# Reading a Minibinder Interface, One Mutation at a Time

The target is D-lyxose ketol-isomerase, a bacterial enzyme.

Target sequence: MKRSEINRSIREALDFLAEHRFPLPEWATWTPPMWNRHGEECREIRDNALGWDVTDFGKGNFSREGLTLFTIRNGNPARDRKTYCEKIMFVREGQVTPIHFHWHKMEDIINRGGGDLCMKLWKADQKERMTETPCTFQVDGITTTLRAGEILRLRPGQSITFEPYMYHTFWAEGGDCLAGEVSTVNDDTADNRFHEPLGRYPQIEEDEAAEYLLCNEYSLQK

Starting binder sequence: MKLSREELLEKGYKAYEKYYLSGEKELDLEKIKENFPDFDKLSNRDKYFVEQFMIFLSQFGKKYNFGDKDLGFWAKKFLKFIRRF

In silico complex, binder last:
């Protein structure tokens, strides 16, 4: 991705968050020079990779396969007692997150406003293949069963809970969607099993100066 | 076979390092794995983890000159990268 695309995506996400009255921590809008004014008091933010991420999943087509998200909080089992993670995602209309599952993370995904959040789900088998087994999960605490690959549509205010080993993909329809995630900790192990493994990691072309730092770009000087 | 995260990273690094020093220019994941002792005995999760690290090293090693950095640098950079999701 180009830095200009990242800057634009974060600006658009901030505008959308403001439209939906979803305030972020003050530091979500800090520019790179402002980060340089802050040291050890921001250790949790830097060490636990809080803040912005903008990714094309290495696919090179952000508008079709991509995601903009902000990690509001996340624990670190090796360093603290926080066992939970919360993110907010700006899911653009028709922008797809690739099919993947988690080996360990249990998560809720919540439509916080805008368009509908559409999903497809598949149970994984022992060989990590997508199966035709019906999927059972909770929608707002209500037990729900769908056929494998059937579209689940979450309107604003609706949520899904799913356990590890559930392949999922999602996108927005009827406008851009503000989607929340509440989960167990995202740690520094690989927990995203993409059904089609990534052949390339996301890279940034620095075509302009960064307006915001991504969660993996904080300066760590010891 | 069950290896620690640190052992997986060390063996993955050394397997890629041997491949890199052979002068290979293209990513060939199967050739890199030949340098990882008992790779086929790993769990599916550990195979996936090591494969992702080898892909990361190949891609970012070209950009940042792999030979100028050690295992500690590459492991730390990789682990921060995959934590983002």
């Amino acid at each position: 991705m180009k830095r200009s695309e990242i800057n634009r995506s974060i600006r658009e996400a901030l505008d959308f968050l403001a439209e939906h009255r979803f305030p972020l921590p003050e530091w979500a809008t800090w520019t790179p020079p402002m980060w340089n004014r802050h040291g050890e008091e921001c250790r949790e933010i830097r060490d636990n990779a809080l803040g912005w991420d903008v990714t094309d999943f290495g696919k090179g087509n952000f508008s079709r396969e991509g995601l903009t998200l902000f990690t509001i909080r996340n624990g670190n089992p090796a360093r603290d007692r926080k066992t939970y993670c919360e993110k907010i995602m700006f899911v653009r209309e028709g922008q797809v997150t690739p099919i993947h599952f988690h080996w360990h993370k249990m998560e809720d995904i919540i439509n916080r406003g805008g368009g509908d959040l559409c999903m497809k789900l598949w149970k994984a088998d022992q060989k990590e293949r997508m199966t035709e087994t019906p999927c059972t999960f909770q929608v707002d605490g209500i037990t729900t069963t769908l056929r494998a690959g059937e579209i689940l549509r979450l309107r604003p205010g609706q949520s899904i809970t799913f356990e590890p080993y559930m392949y999922h993909t999602f996108w927005a329809e009827g406008g851009d969607c503000l989607a929340g995630e509440v989960s167990t900790v995202n740690d520094d192990t690989a927990d995203n099993r993409f059904h089609e493994p990534l052949g390339r990691y996301p890279q940034i072309e620095e075509d302009e100066a960064a307006e915001y730092l991504l969660c993996n770009e904080y300066s760590l000087q010891k | 076979m069950k290896l620690s995260r640190e052992e997986l990273l060390e063996k993955g690094y050394k397997a890629y390092e041997k491949y890199y020093l052979s002068g290979e220019k293209e990513l060939d994941l199967e050739k890199i794995k030949e340098n990882f002792p008992d790779f086929d005995k790993l769990s599916n999760r550990d195979k996936y983890f090591v494969e992702q690290f080898m892909i990361f090293l190949s891609q970012f090693g070209k950009k940042y000159n792999f030979g100028d950095k050690d295992l500690g640098f590459w492991a730390k950079k990789f682990l921060k990268f995959i934590r983002r999701f």

Every structure and every outcome below is computed, resting on how a structure prediction model scores the interface, and no experiment has confirmed any of it.

## 1. F85H

What happens when the binder's last residue, F85, becomes histidine? In the parent sequence, F85 packs against the target's N192 and F194, while its backbone hydrogen-bonds to K87 and K105.

The variant ranks worse, and the parent sequence stays. The model does not settle on a trustworthy placement for H85, so there are no new contacts to read. Histidine is smaller and more polar than phenylalanine, which may suit this partly greasy spot less well.

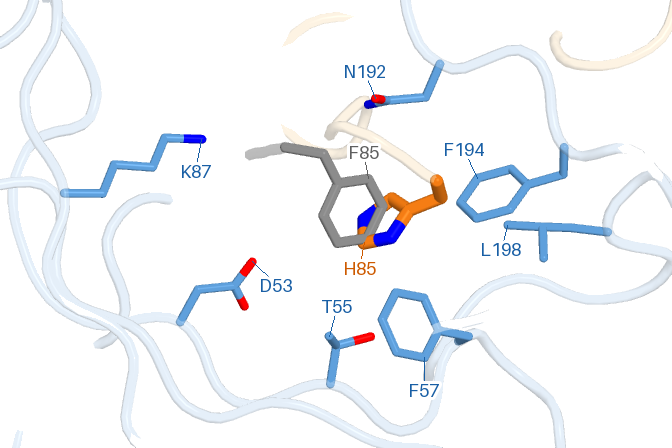
F85H, with the old side chain in gray, the new one in orange and target residues including F57, K87, N192 and F194 in blue; the variant is laid onto the earlier pose. Each close-up shows one of several predicted models, with close polar atoms joined by dashes; the description keeps to bonds found in a majority of the models.

## 2. F85E

If the same F85 becomes glutamate, does a negative charge help or hurt beside the target's K87 and K105?

This mutation is predicted to be neutral, so the parent sequence is unchanged. E85 keeps no lasting contact with the target, but the whole binder is also placed differently. The two poses cannot be compared residue by residue, and the contacts do not explain the even result.

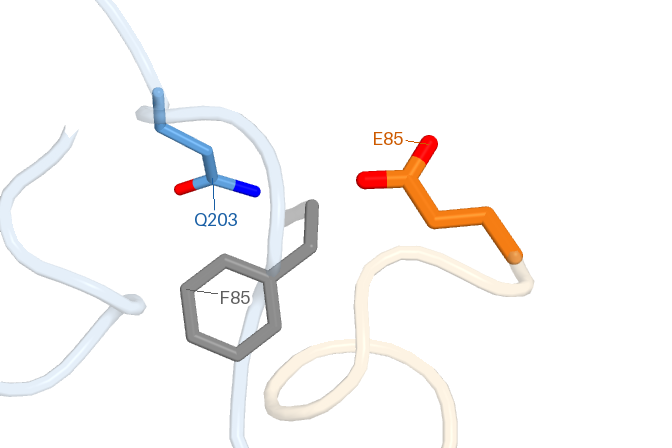
F85E, with the old binder laid onto the new pose and the target's Q203 drawn.

## 3. R45Q, L71P and K80R

Now three mutations arrive together. On helix 3, R45 packs on the target's W103 and H104 and hydrogen-bonds to H104. On helix 4, L71 has no steady contact, and K80 only grazes N216. What does the set do?

The variant ranks better, and all three mutations carry forward. Q45 still packs on W103 and bonds to H104, and its side chain adds a hydrogen bond to the backbone of A190. P71 remains without contact, while R80 bonds to N216 through its backbone. Elsewhere, R5 switches its salt bridge from D188 to D187. Glutamine's uncharged amide may suit the polar surroundings of position 45, but the three mutations cannot be credited separately.

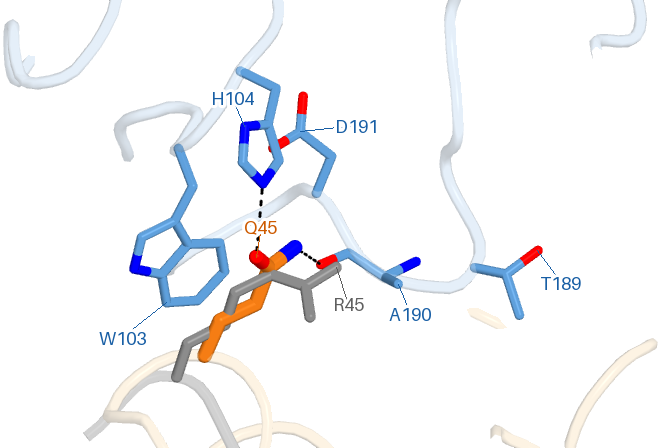
R45Q beside the target's W103, H104, T189, A190 and D191.

## 4. F56K, R84K and F85V

In the new parent sequence, F56 on helix 3 packs on the target's Y201. In the C-terminal loop, R84 lightly touches several residues, D53 and D188 among them. F85 now packs on F57, L67, T97 and H100, with a backbone bond to D188. Can lysine, lysine and valine take over?

Predicted binding is far weaker, and the parent sequence stands. The pose shifts, K56 and K84 hold no steady contact, and V85 only brushes T189. F49 also loses its packing on T189 and A190. Swapping aromatic F56 for a charged lysine probably costs packing on Y201, though the variant does not show which mutation does the damage.

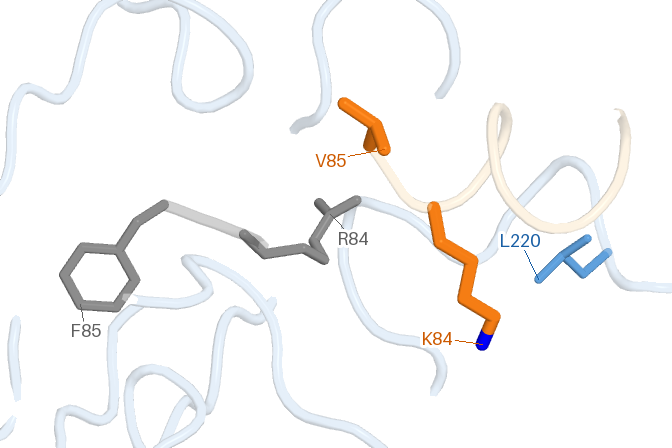
F85V and R84K, with the old binder laid onto the new pose and the target's L220 drawn.

## 5. Q45S

Q45 reaches W103, H104 and the backbone of A190. Would serine, also polar but shorter, do the same job?

The mutation is predicted to be strongly deleterious, and Q45 stays. The model offers no reliable placement for S45, so its contacts are unknown. Since this mutation is tested alone, the loss belongs to position 45, and the likely reason is length: serine is too small to span what glutamine spans.

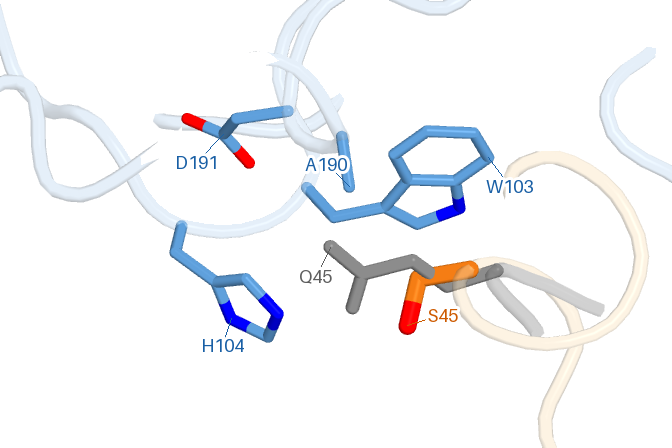
Q45S near the target's W103, H104, A190 and D191.

## 6. F56G and F85R

Suppose F56, packed on Y201, loses its side chain altogether, while F85, set among F57, L67, T97 and H100, becomes arginine. Do these two mutations weaken the design?

Together they are predicted to be tolerated, with a rank about level with the parent sequence, which is kept. G56 now has only slight contact with Y201, and R85 only slight contact with D188, N192 and F194. Q52 loses its hydrogen bond to Y201, and F60 its packing on Q203. So much lost contact would suggest a penalty, and the contacts do not explain why none appears.

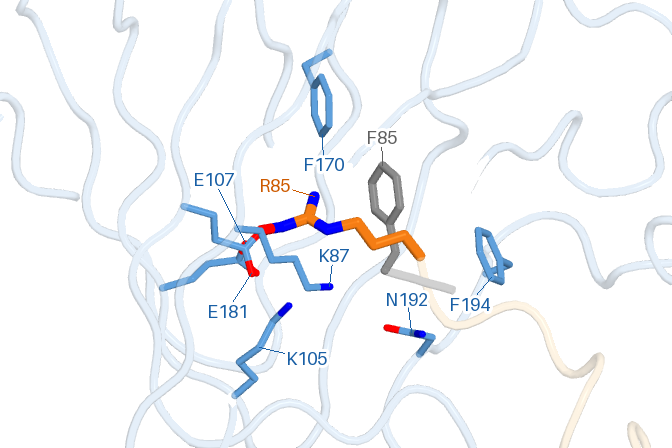
F85R with target residues including K87, K105, E107, N192 and F194.

## 7. F81N

F81, on helix 4, packs on the target's P202. What if that aromatic ring becomes a small polar side chain?

The variant ranks better, and N81 joins the parent sequence. Its contacts are only light ones, to Y201, P202 and N216, so the gain does not come from more packing. Perhaps a polar side chain simply suits this edge better than a large hydrophobic one, but the contacts alone do not prove it.

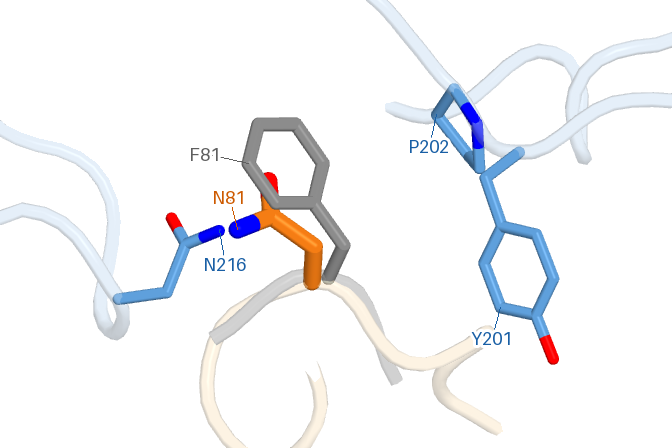
F81N beside the target's Y201, P202 and N216.

## 8. F49Y and F78Y

Two phenylalanines each gain a hydroxyl: F49 on helix 3, which packs on T189 and A190, and F78 on helix 4, which packs on Y201. Does the added polar group matter?

Barely, it seems: the pair is predicted to be neutral and is not adopted. Y49 and Y78 pack on the same target residues as before, while R80 loses a hydrogen bond to S219. Tyrosine keeps the aromatic ring, which probably accounts for the preserved packing.

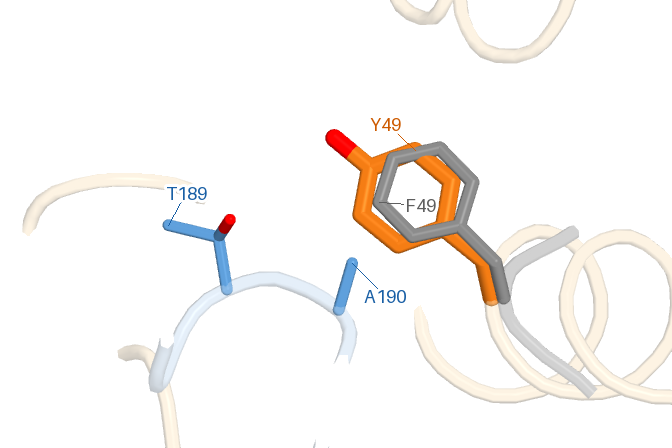
F49Y against the target's T189 and A190.

## 9. F60N

F60, on helix 3, packs on Y201 and Q203. Can asparagine replace it?

The variant ranks about the same, so F60 remains. N60 makes only faint contact with Q203. F49 lets go of A190, and Q59 loses both its packing on R200 and its bond to the backbone of Y201, while R80 gains packing on N216. That one gain may offset some of the losses, but the contacts give no clear account of the tie.

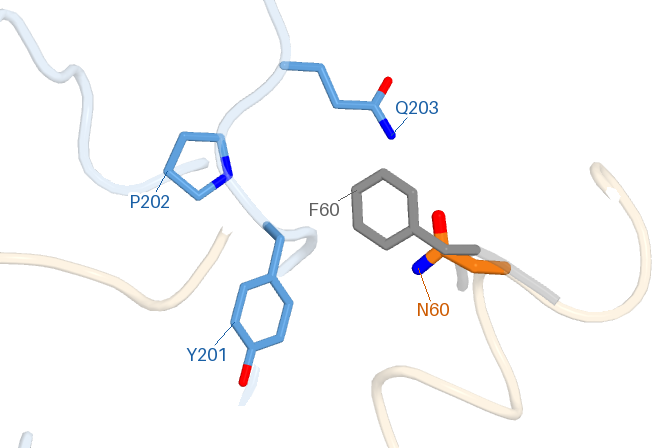
F60N near the target's Y201, P202 and Q203.

## 10. F85I

Back to the last residue. F85 packs on F57, L67, T97 and H100, and its backbone bonds to K87, K105 and D188. What does isoleucine, hydrophobic but not aromatic, do there?

It is expected to enhance affinity, and I85 enters the parent sequence. I85 packs on F57, T97, H100, N192 and F194, keeping the backbone bonds to K87 and D188. The side chains of Q59 and R83 also gain hydrogen bonds to the backbone of G199. A compact hydrophobic side chain seems to suit this pocket, though valine, tested only alongside two lysine mutations, came with a large loss.

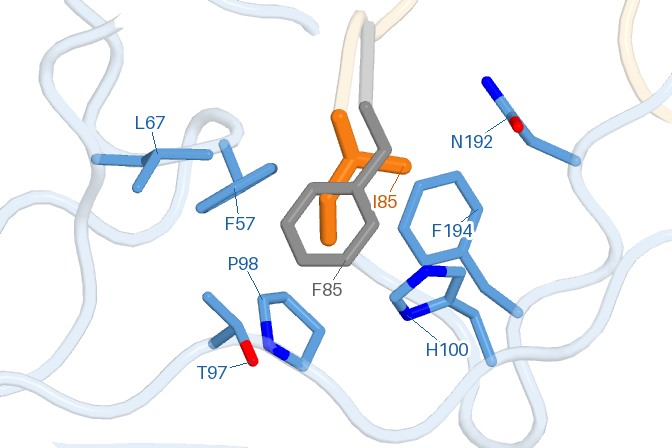
F85I among the target's F57, L67, T97, P98, H100, N192 and F194.

## 11. Q59E

Q59, on helix 3, packs on R200, and its side chain bonds to the backbone of G199 and Y201. Glutamate is nearly the same size but negatively charged. Does the charge pay off beside R200?

The mutation is predicted to be neutral, and Q59 stays. E59 packs on R200 and Y201 and keeps the bond to the backbone of Y201, but not the one to G199. Similar size probably lets it hold much the same place, with no visible profit from the charge.

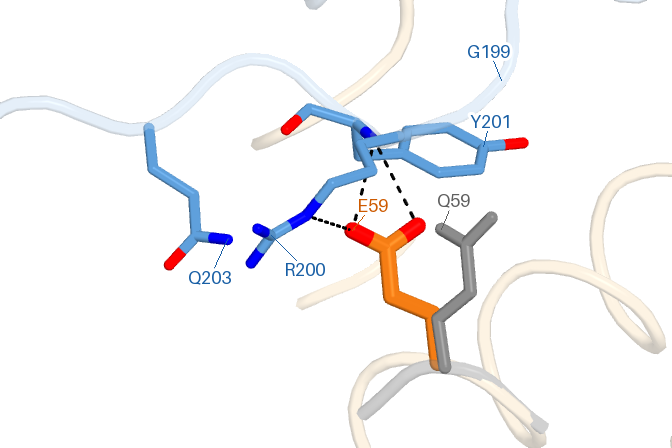
Q59E beside the target's G199, R200, Y201 and Q203.

## 12. R5K and I82V

R5, on helix 1, forms a salt bridge with D187 and a hydrogen bond to T189. I82, in the C-terminal loop, packs on D188 and T189. What follows when each takes a close chemical relative, lysine and valine?

Predicted binding is stronger, and both mutations are kept. K5 repeats the salt bridge and the hydrogen bond, and V82 packs on the same two residues. Positive charge at 5 and a hydrophobic side chain at 82 are preserved, which fits the unchanged contacts but does not explain the improvement or say which mutation brings it.

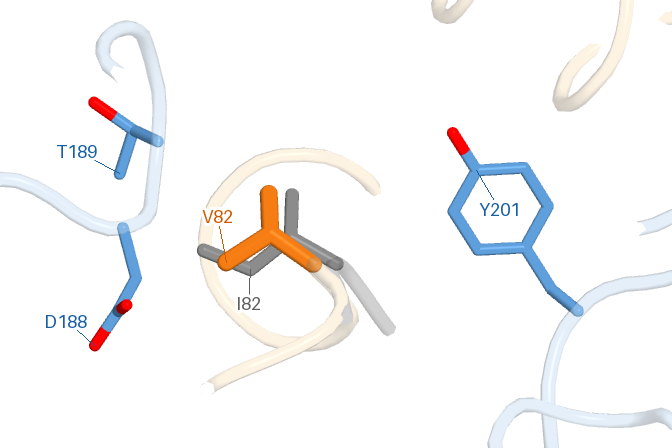
I82V beside the target's D188, T189 and Y201.

## 13. Q59E

With K5 and V82 in place, is Q59E worth another look? Q59 now packs on R200 and Y201 and bonds to the backbone of Y201.

The result is again about level, and the parent sequence does not change. E59 keeps R200 and the backbone bond but drops its packing on Y201. The likeness in size between the two side chains remains the simplest reading.

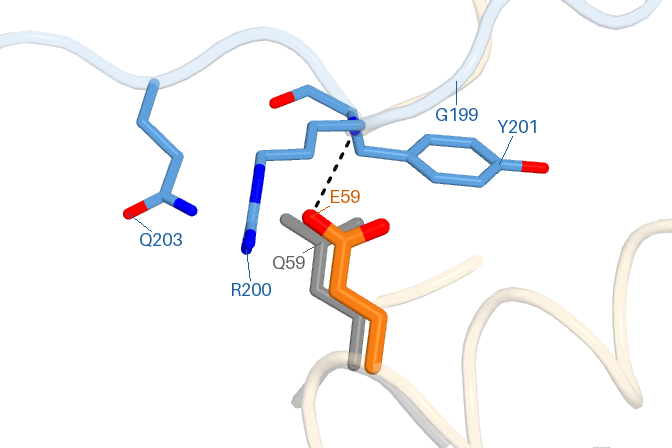
Q59E in the newer parent sequence, with the target's G199, R200, Y201 and Q203.

## 14. E34K and V50T

Neither E34 on helix 2 nor V50 on helix 3 has a steady contact with the target. Can a charge reversal and a swap to a polar side chain still shift the ranking?

The pair is predicted to be neutral and is left out. K34 and T50 make no steady contact either, and the only listed change is that R80 no longer packs on N216. Distance from the target is the likely reason so little happens.

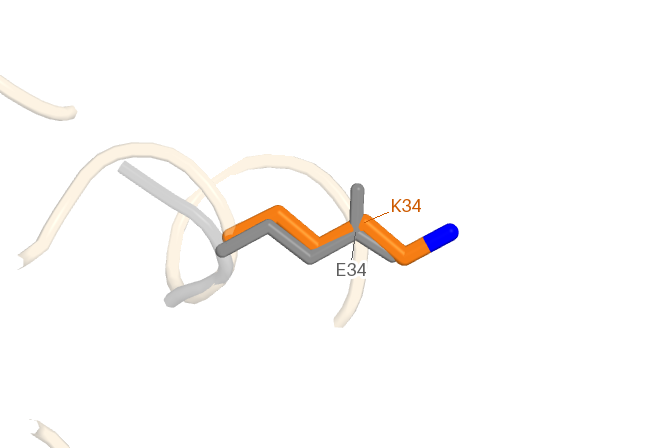
E34K, with no target residue close enough to be drawn.

## 15. K47Q and Q59E

What if Q59E comes with a partner? K47, also on helix 3, has no steady target contact, and here it becomes glutamine.

The two mutations are tolerated, ranking about even with the parent sequence, which is retained. Q47 stays out of contact. E59 packs on R200 and bonds to the backbone of Y201, just as it does without K47Q, so the partner adds nothing visible.

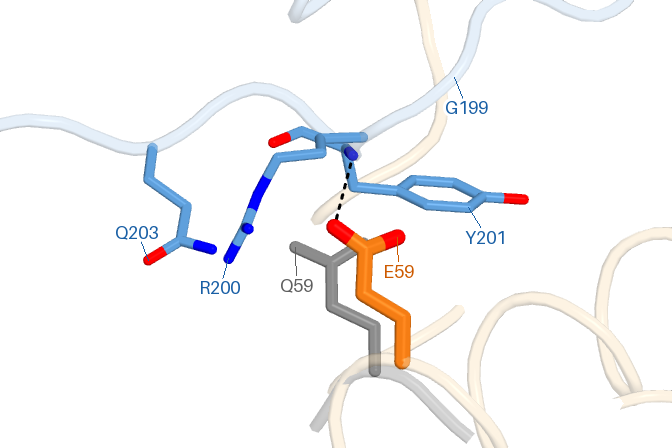
Q59E, from the variant with K47Q, near the target's G199, R200, Y201 and Q203.

## 16. F73Y

F73, on helix 4, has no steady contact with the target. Does giving it a hydroxyl change anything?

Not measurably in the ranking: the mutation is predicted to be neutral, and F73 remains. Y73 makes no steady contact, although R83 gains a hydrogen bond to Y201. Tyrosine's likeness to phenylalanine, away from the target, probably explains the small effect.

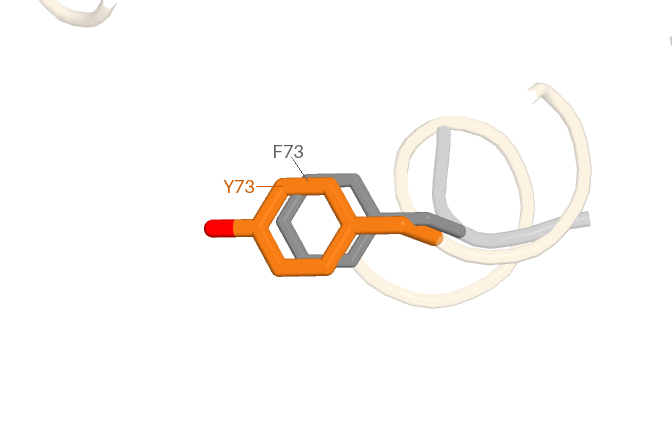
F73Y, with no target residue close enough to be drawn.

## 17. Q52P and K63R

On helix 3, Q52 hydrogen-bonds to Y201 and K63 to Q203. Can proline and arginine stand in for them?

The variant ranks worse, and the parent sequence holds. P52 has only marginal contact with Y201, and R63 has no steady contact. Nearby, Q59 loses R200 and its bond to the backbone of Y201, and F60 loses Y201. Proline lacks glutamine's polar amide, so it cannot replace that side-chain bond, but the share owed to each mutation is unresolved.

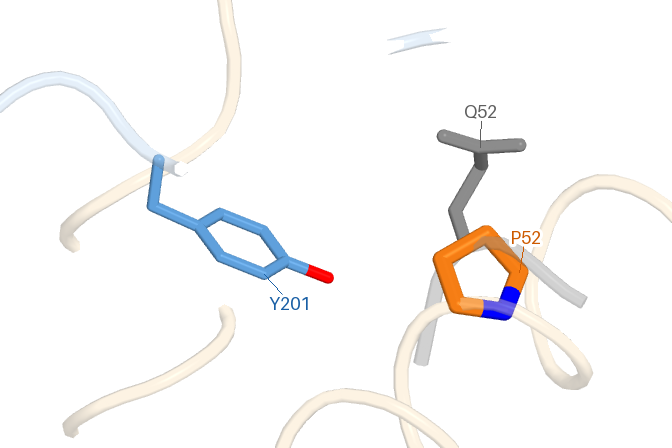
Q52P beside the target's Y201.

## The design that stands

The overall best carries R5K, R45Q, L71P, K80R, F81N, I82V and F85I, and ranks far better than the starting design.

Final binder sequence: MKLSKEELLEKGYKAYEKYYLSGEKELDLEKIKENFPDFDKLSNQDKYFVEQFMIFLSQFGKKYNFGDKDPGFWAKKFLRNVRRI

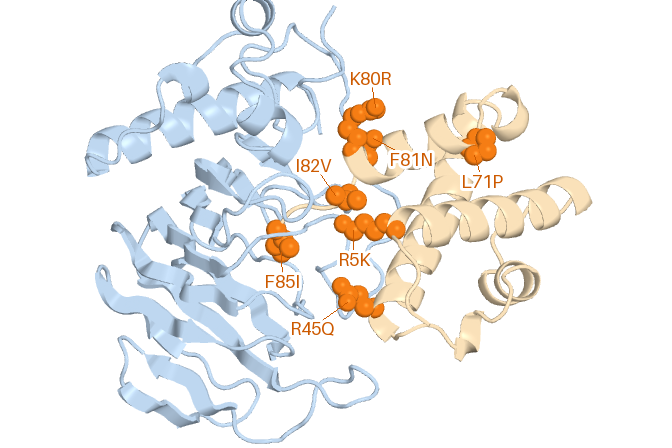
The whole final complex, with the target in pale blue, the binder in pale orange and the side chains that differ from the start as orange spheres.

## What this target wants from a binder

The predictions favor a helix 3 that presents glutamine at 45, long enough to reach W103, H104 and the backbone of A190. Serine there is the clearest single mutation to avoid. Along the same helix, aromatic residues at 49, 56 and 60 pack around T189, A190, Y201 and Q203, yet the ranking tolerates F60N alone and F56G alongside F85R. Lysine at 56 appears only in a heavily penalized set, so caution there is reasonable but unproven. Position 59 accepts glutamine or glutamate, and keeping Q52 and K63 together is the safer choice.

At the C-terminal end, position 85 favors isoleucine over phenylalanine, and histidine does worse than phenylalanine. Charged residues there give no gain, and valine remains unresolved. A small hydrophobic side chain suits 82, and a positive one at 5 faces D187. At 81, asparagine is favored over phenylalanine, a reminder that more packing does not always mean a better prediction.